Side-chain recognition between a minibinder and a DUF469 protein

The starting design is a 67-residue minibinder that lays its second strand along a strand of its target, a DUF469 domain-containing protein from Oceanospirillales, while its first two helices cover the neighbouring sheet face.

Target: MEARQKHNRRLRKKLYLGEFAVNLFEIHVKLSTNETSELDAFIASFVDQLEKQGLTYFGYSDPDGIQGHVLSQQRYESPTESQRQELADWCKAYPTMESSELGELVDINQA

Starting design: MKEKVIKYIKNMLDMVPPGSESYKILEKFIDYVNSLSDEELKELLSKKGALEFPFGGRKAILPVPVQ

Folding the sequences together gives this model.
């Protein structure tokens, strides 16, 4: 009775398991400034870049940067390594970027 | 507009462990959105496509796709 495993398909879908697993990655950005106007400009630009890539974010902003997780905008999709690298490159090119650290893709249930 | 935003936040809530810090923050975002008028919410999102909420001495940020 292999179909009677711990979780059936509906439960796997609800809990993001098996074929419905979703990954995310961490991001930590530090800007070379802590001016509120510069942080607001960064956040607006960051949100625009995420939208272009079909990604979203959830986390914190501090006076000089952000720290949080990047996810796909689509419920059962994961960011790709290509999308992660594209975002990393965008961060490095941002005018007031001091440092950017993007984590490896990890399962949302283990994050 | 509020219904769509709240549904988006609830979908994110499904992806995080209950009792986690992230879960608590997303619940606060739902309360925050409910406290706004549709016009206030529309104006906030038109500026940078994200909601902001003070939490634990920091500022939580949640982009909201307008689709």
């Amino acid at each position: 009775m292999e179909a009677r495993q711990k979780h059936n398909r509906r439960l796997r879908k609800k809990l993001y398991l098996g074929e419905f697993a979703v990954n995310l990655f961490e991001i930590h950005v530090k800007l070379s400034t802590n001016e509120t106007s510069e942080l607001d400009a960064f956040i607006a630009s960051f949100v625009d870049q995420l939208e272009k890539q079909g990604l979203t974010y959830f986390g914190y902003s501090d006076p000089d940067g952000i720290q949080g997780h990047v996810l796909s905008q689509q419920r059962y999709e994961s960011p790709t390594e290509s999308q992660r690298q594209e975002l990393a490159d965008w961060c490095k090119a941002y005018p007031t970027m001091e440092s950017s650290e993007l984590g490896e893709l990890v399962d949302i249930n283990q994050a | 507009m509020k219904e769509k935003v709240i549904k988006y936040i609830k979908n994110m809530l499904d992806m995080v462990p209950p009792g986690s810090e992230s879960y608590k923050i997303l619940e606060k975002f739902i309360d925050y959105v409910n406290s706004l008028s549709d016009e206030e919410l529309k104006e906030l999102l038109s500026k940078k496509g994200a909601l902001e909420f003070p939490f634990g001495g920091r500022k939580a940020i949640l982009p909201v796709p307008v689709q």

Binder K59 and I61 pair through the backbone with target S61 and G59. Binder M12, S22, I25, L26, F29 and L62 surround target F58, and salt bridges link binder D14, K48 and R58 to target R75, D40 and D62, respectively. Nothing here was measured: all structures and effects on binding are a model's predictions. Each step makes one or two swaps in the template, the best binder design so far.

Step 1, K59S+P63W, underperforms in silico. Serine keeps the backbone bond to target S61. The proline lay against target V47 and Y57; tryptophan spreads over V47, L50, E51, L55, T56 and Q73 and bonds to Y57 through its backbone, while binder K48 leaves target A44. The broader contact does not explain the setback, and neither swap can be singled out.

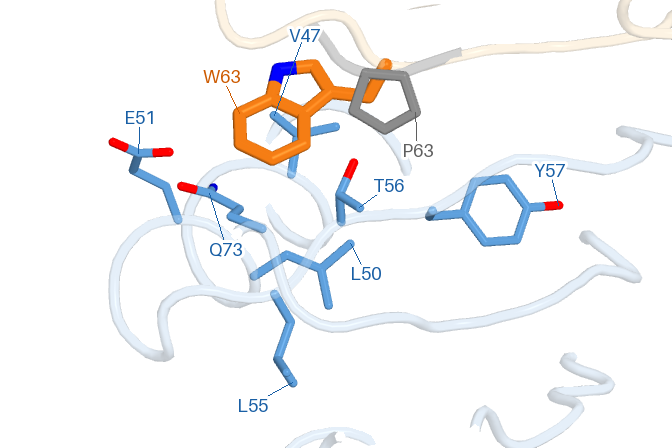
P63W beside target V47, E51 and Y57, with the old side chain gray, the new one orange and target residues blue. In every panel, a dashed line is a polar contact in that particular model; the description keeps to bonds found in a majority of the models.

In step 2, Y8F is predicted to be neutral. Removing the hydroxyl from this first-helix residue ends a hydrogen bond to target T56, which the ring now only grazes. That bond appears dispensable, and the template stands.

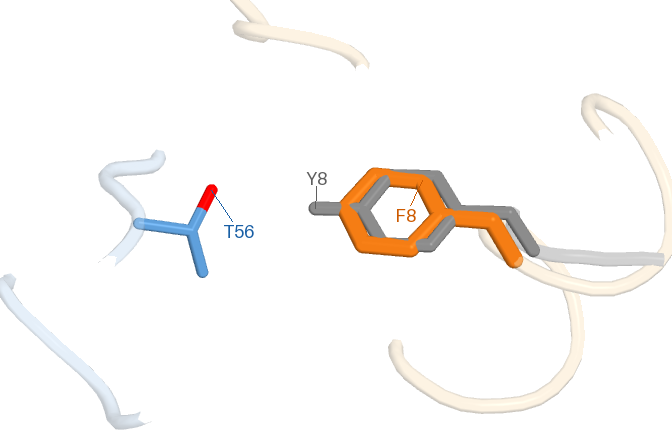
Y8F next to target T56.

Step 3 makes K59Q and ties with the template in silico. The bond to target S61 survives, as expected of a main-chain interaction that needs no lysine charge.

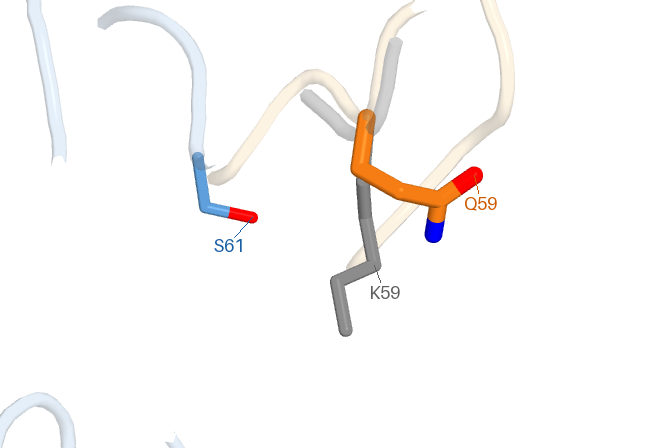
K59Q alongside target S61.

Y8F+I25M, step 4, outperforms the template in silico and replaces it. In the second helix, methionine trades contact with target F58 for G59 while keeping Y60. Binder F8 rests on target T56, and binder D14, M15 and F55 gain contact with target Y16, V22 and Y60, respectively. Since Y8F alone was neutral, the gain probably involves the flexible methionine settling over a glycine, where the sheet leaves room.

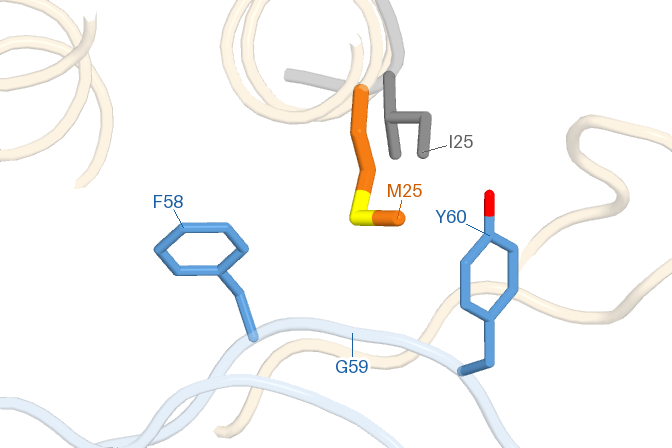
I25M with target F58, G59 and Y60.

For step 5, M15I+R58F is predicted to be strongly deleterious. Binder M15 had touched target Y16, V22 and I108, and binder R58 had engaged target Y60, D62 and Q67. The variant cannot be placed reliably on the target, so its contacts are unknown. A branched residue in the helix, the lost charge or both could be responsible.

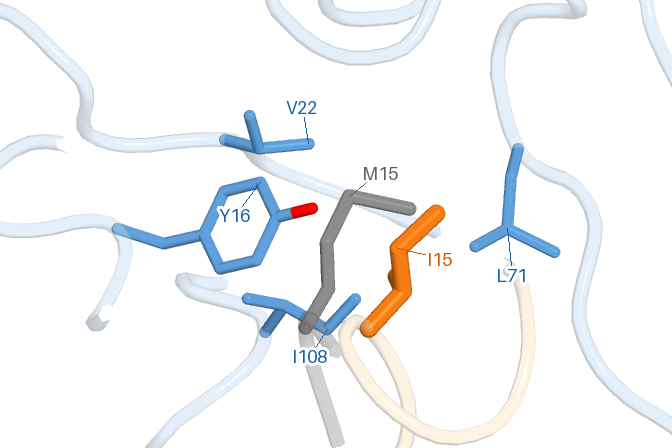
M15I with target Y16, V22, L71 and I108.

Step 6, A50R+I61V, is predicted to be beneficial, and both swaps are kept. Where alanine on the first strand scarcely reached target V47, arginine forms a salt bridge with target D40 and leans on I43. The smaller valine gives up target I43 but preserves strand pairing, and binder F8 slips off target T56. The new ion pair is a plausible cause, though the swaps are not separated.

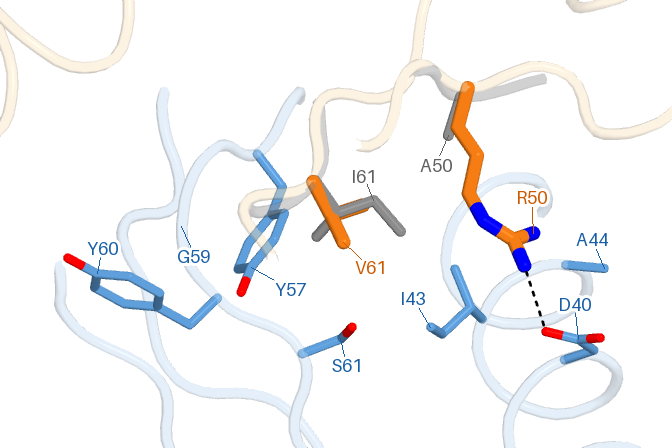
A50R+I61V among target D40, I43, Y57 and G59.

With P63A, step 7 outperforms in silico and becomes the template. Alanine stays against target V47 and Y57, and its backbone now hydrogen-bonds to target T56 and the Y57 main chain. Proline has no amide hydrogen, so replacing it probably extends the strand pairing, here without tryptophan's bulk. Binder F8, N11 and R50 also pick up target T56, R75 and V47, respectively.

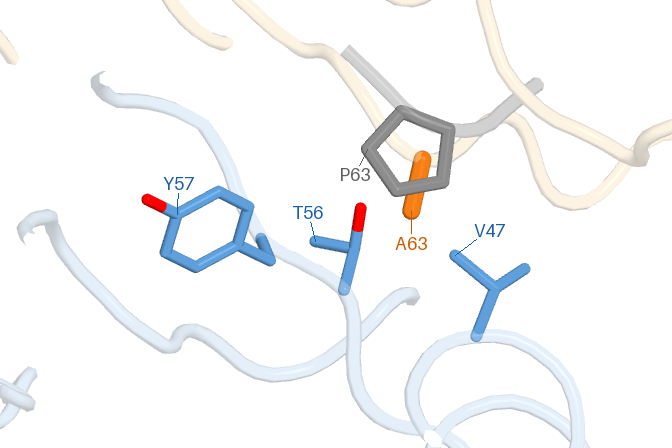
P63A near target V47, T56 and Y57.

R58K+V61S underperforms by a wide margin in silico at step 8. Lysine still touches target Y60 but loses the salt bridge to target D62 and the hydrogen bond to target Q67. Serine retains the backbone bond to target G59 and loses contact with Y57. Either loss may matter; positive charge alone does not reproduce arginine's contacts.

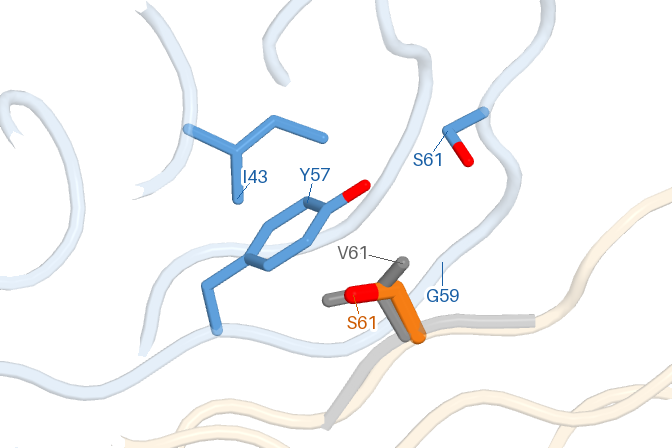
V61S with target I43, Y57, G59 and S61.

The prediction for step 9, L26V+G49W, is neutral. Valine meets target F58 as leucine did. Tryptophan, replacing a loop glycine that brushed target V47, reaches target E51, and binder K48 gains a salt bridge to target D40. These additions bring no net advantage, and neither swap is kept.

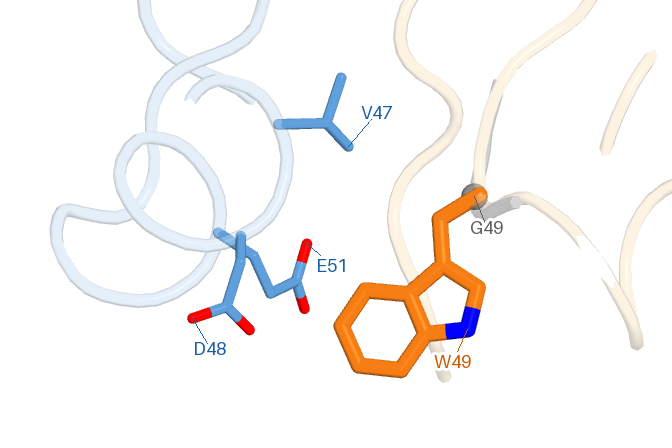
G49W beside target V47, D48 and E51.

Step 10 introduces V16K+A63Y and is predicted to be deleterious. The loop valine hardly met target F58, whereas lysine bonds to the backbone of target I108 and A111. Tyrosine keeps alanine's backbone bonds and extends to target L50 and E51. However, binder D14 loses target Y16 and R75, and binder R50 loses target V47, suggesting that the larger residues displace more useful contacts.

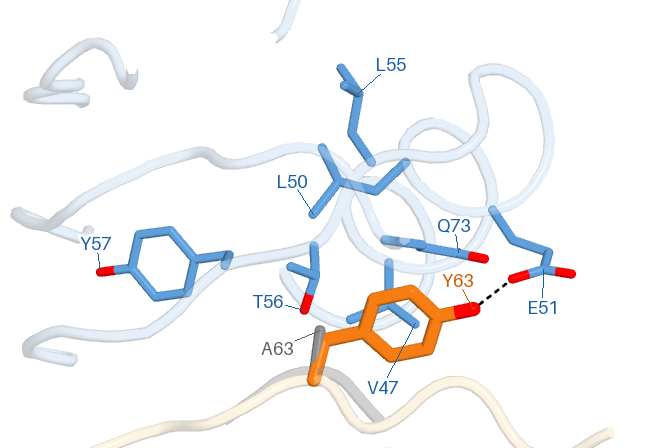
A63Y among target V47, L50, E51, T56 and Y57.

In step 11, R58A underperforms in silico. Alanine only skims target Y60 and S61, forfeiting arginine's close contact with the ring and its bonds to target D62 and Q67. This lone swap shows the arginine's predicted value, and suggests that its loss contributed in steps 5 and 8.

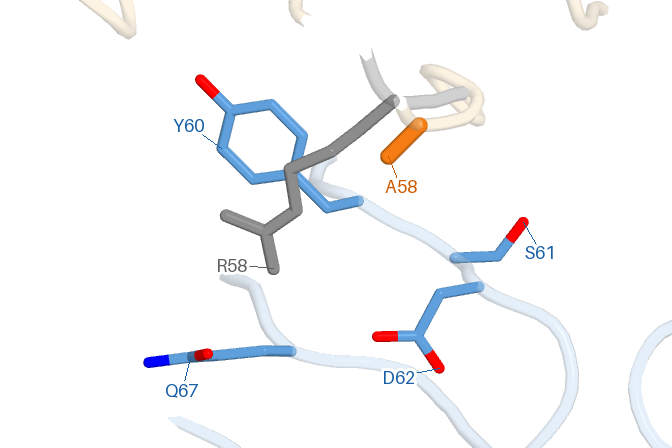
R58A with target Y60, S61, D62 and Q67.

D14I, step 12, is predicted to be deleterious. Isoleucine still lies against target Y16 but cannot form the salt bridge with target R75. A new backbone hydrogen bond from binder N11 to target Y16 apparently fails to compensate.

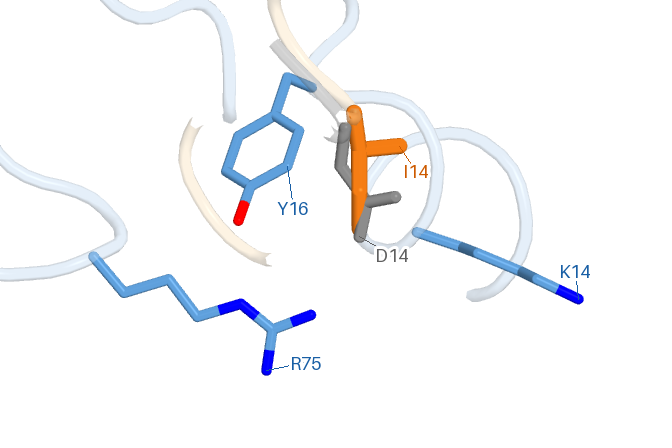
D14I near target K14, Y16 and R75.

At step 13, E21R comes out level in silico and is not adopted. Arginine in the second helix hydrogen-bonds to target Y60 as glutamate did, though it no longer lies against that residue. Tolerance of a charge reversal suggests that charge matters little here.

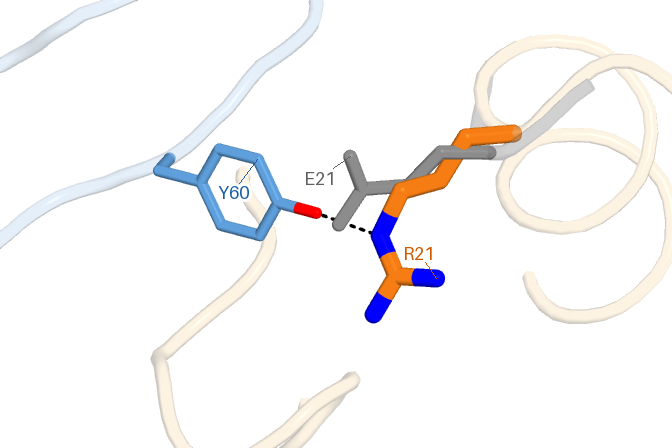
E21R next to target Y60.

Step 14, L62I, is predicted to be neutral, leaving the template unchanged. Both isomers touch target F58 from the second strand, so the position of the branch seems unimportant.

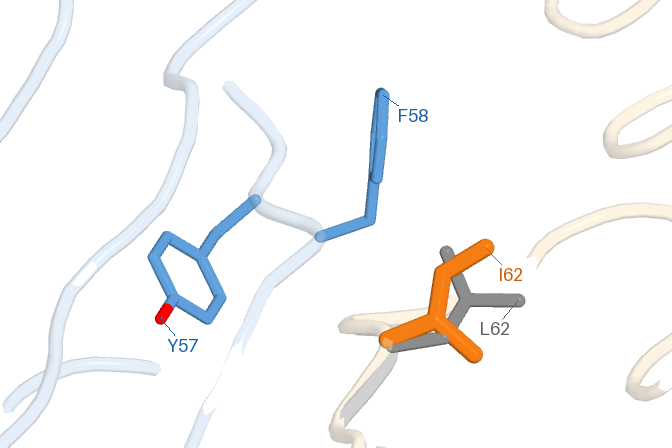
L62I beside target Y57 and F58.

R50F+V61T matches the template in silico in step 15 and is set aside. Phenylalanine covers target I43 and V47 without the salt bridge to D40. Threonine keeps valine's contacts and adds a hydrogen bond to target S61. The loss and gain may cancel, or both may be small.

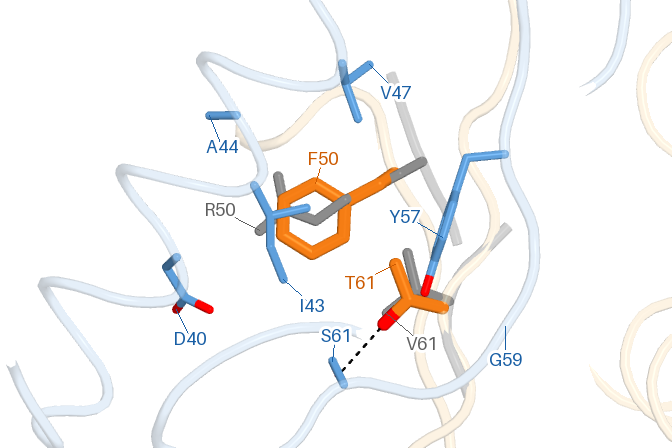
R50F+V61T with target D40, I43, V47, Y57 and S61.

In step 16, D14E is predicted to be beneficial and enters the template. Glutamate retains the salt bridge to target R75 and the contact with Y16, adding a hydrogen bond to that tyrosine. Neighbouring binder M15 now also reaches target L71 and R75. The extra methylene probably lets the carboxylate serve both partners.

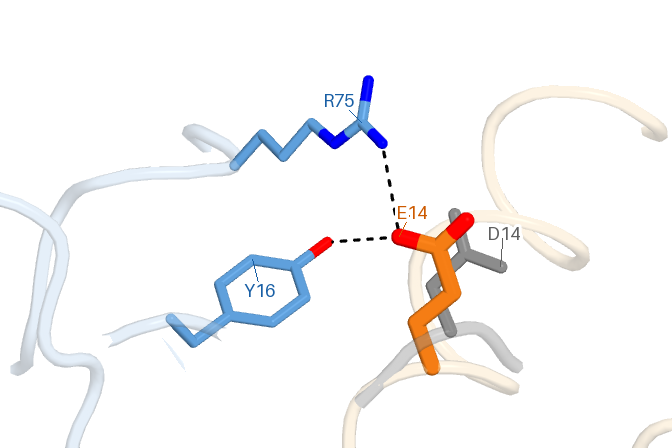
D14E with target Y16 and R75.

Step 17, M15Q+K59Q, underperforms in silico. Binder Q15 holds target Y16, V22 and I108 but loses L71 and R75, while binder Q59 keeps only the backbone bond to target S61. K59Q was neutral on an earlier template, so the likelier cause is a polar amide in methionine's largely nonpolar site.

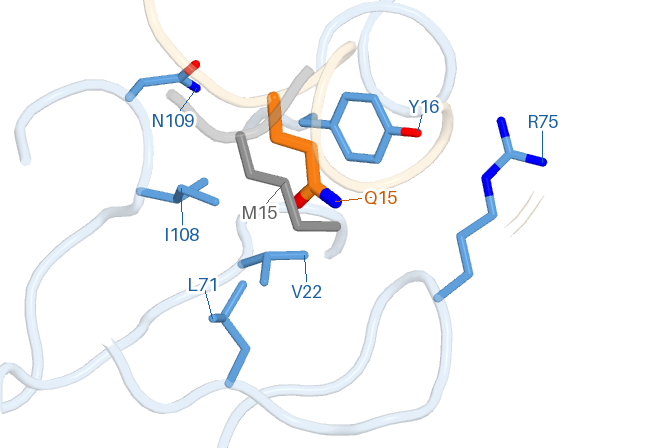
M15Q among target Y16, V22, L71, R75 and I108.

M15Q+Q67N, step 18, is predicted to be deleterious. Binder Q15 again loses target L71 and R75, and the binder's terminal residue makes no lasting contact as either glutamine or asparagine. This strengthens the inference that losing methionine is the cost.

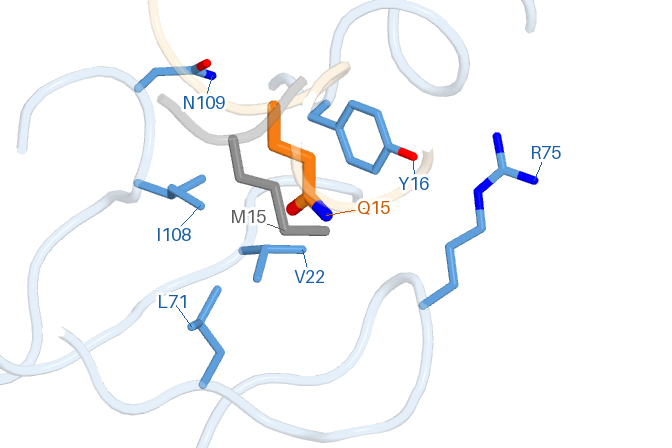
M15Q with target Y16, V22, L71, R75, I108 and N109.

The best design overall is the template from step 16, carrying Y8F+D14E+I25M+A50R+I61V+P63A. It far outperforms the start in silico, and its interface is modelled with confidence.

Final design: MKEKVIKFIKNMLEMVPPGSESYKMLEKFIDYVNSLSDEELKELLSKKGRLEFPFGGRKAVLAVPVQ

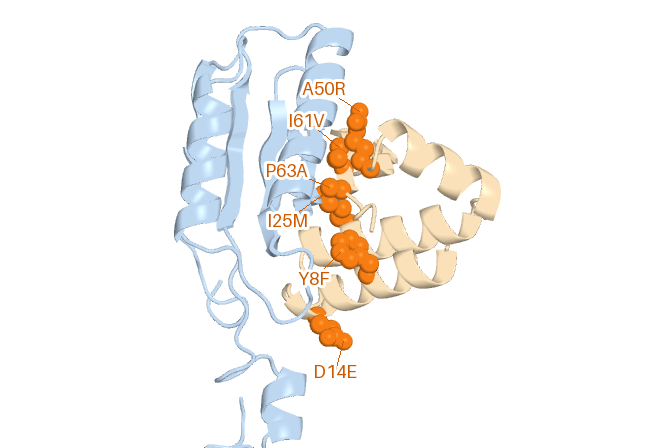
The final complex, with the target pale blue, the binder pale orange and side chains that differ from the start as orange spheres.

The predictions favor a binder whose positions 59, 61 and 63 pair through the backbone with target S61, G59 and Y57. Alanine suits position 63, and a small branched residue that touches target Y57 suits 61. Binder position 58 calls for arginine against target Y60, D62 and Q67; position 14 for an acid, preferably glutamate, at target R75 and Y16; and position 15 for methionine near target V22, L71 and I108. Methionine at binder 25 and a large side chain at 50, over target I43 and V47, also appear useful, though that evidence comes from paired swaps. Nonpolar cover of target F58 tolerates conservative changes, and binder positions 8, 21 and 59 allow some freedom. The predictions disfavor removing the binder's arginine at 58 or acid at 14 and, less certainly, placing glutamine or isoleucine at 15, serine at 61 or a bulky aromatic at 63.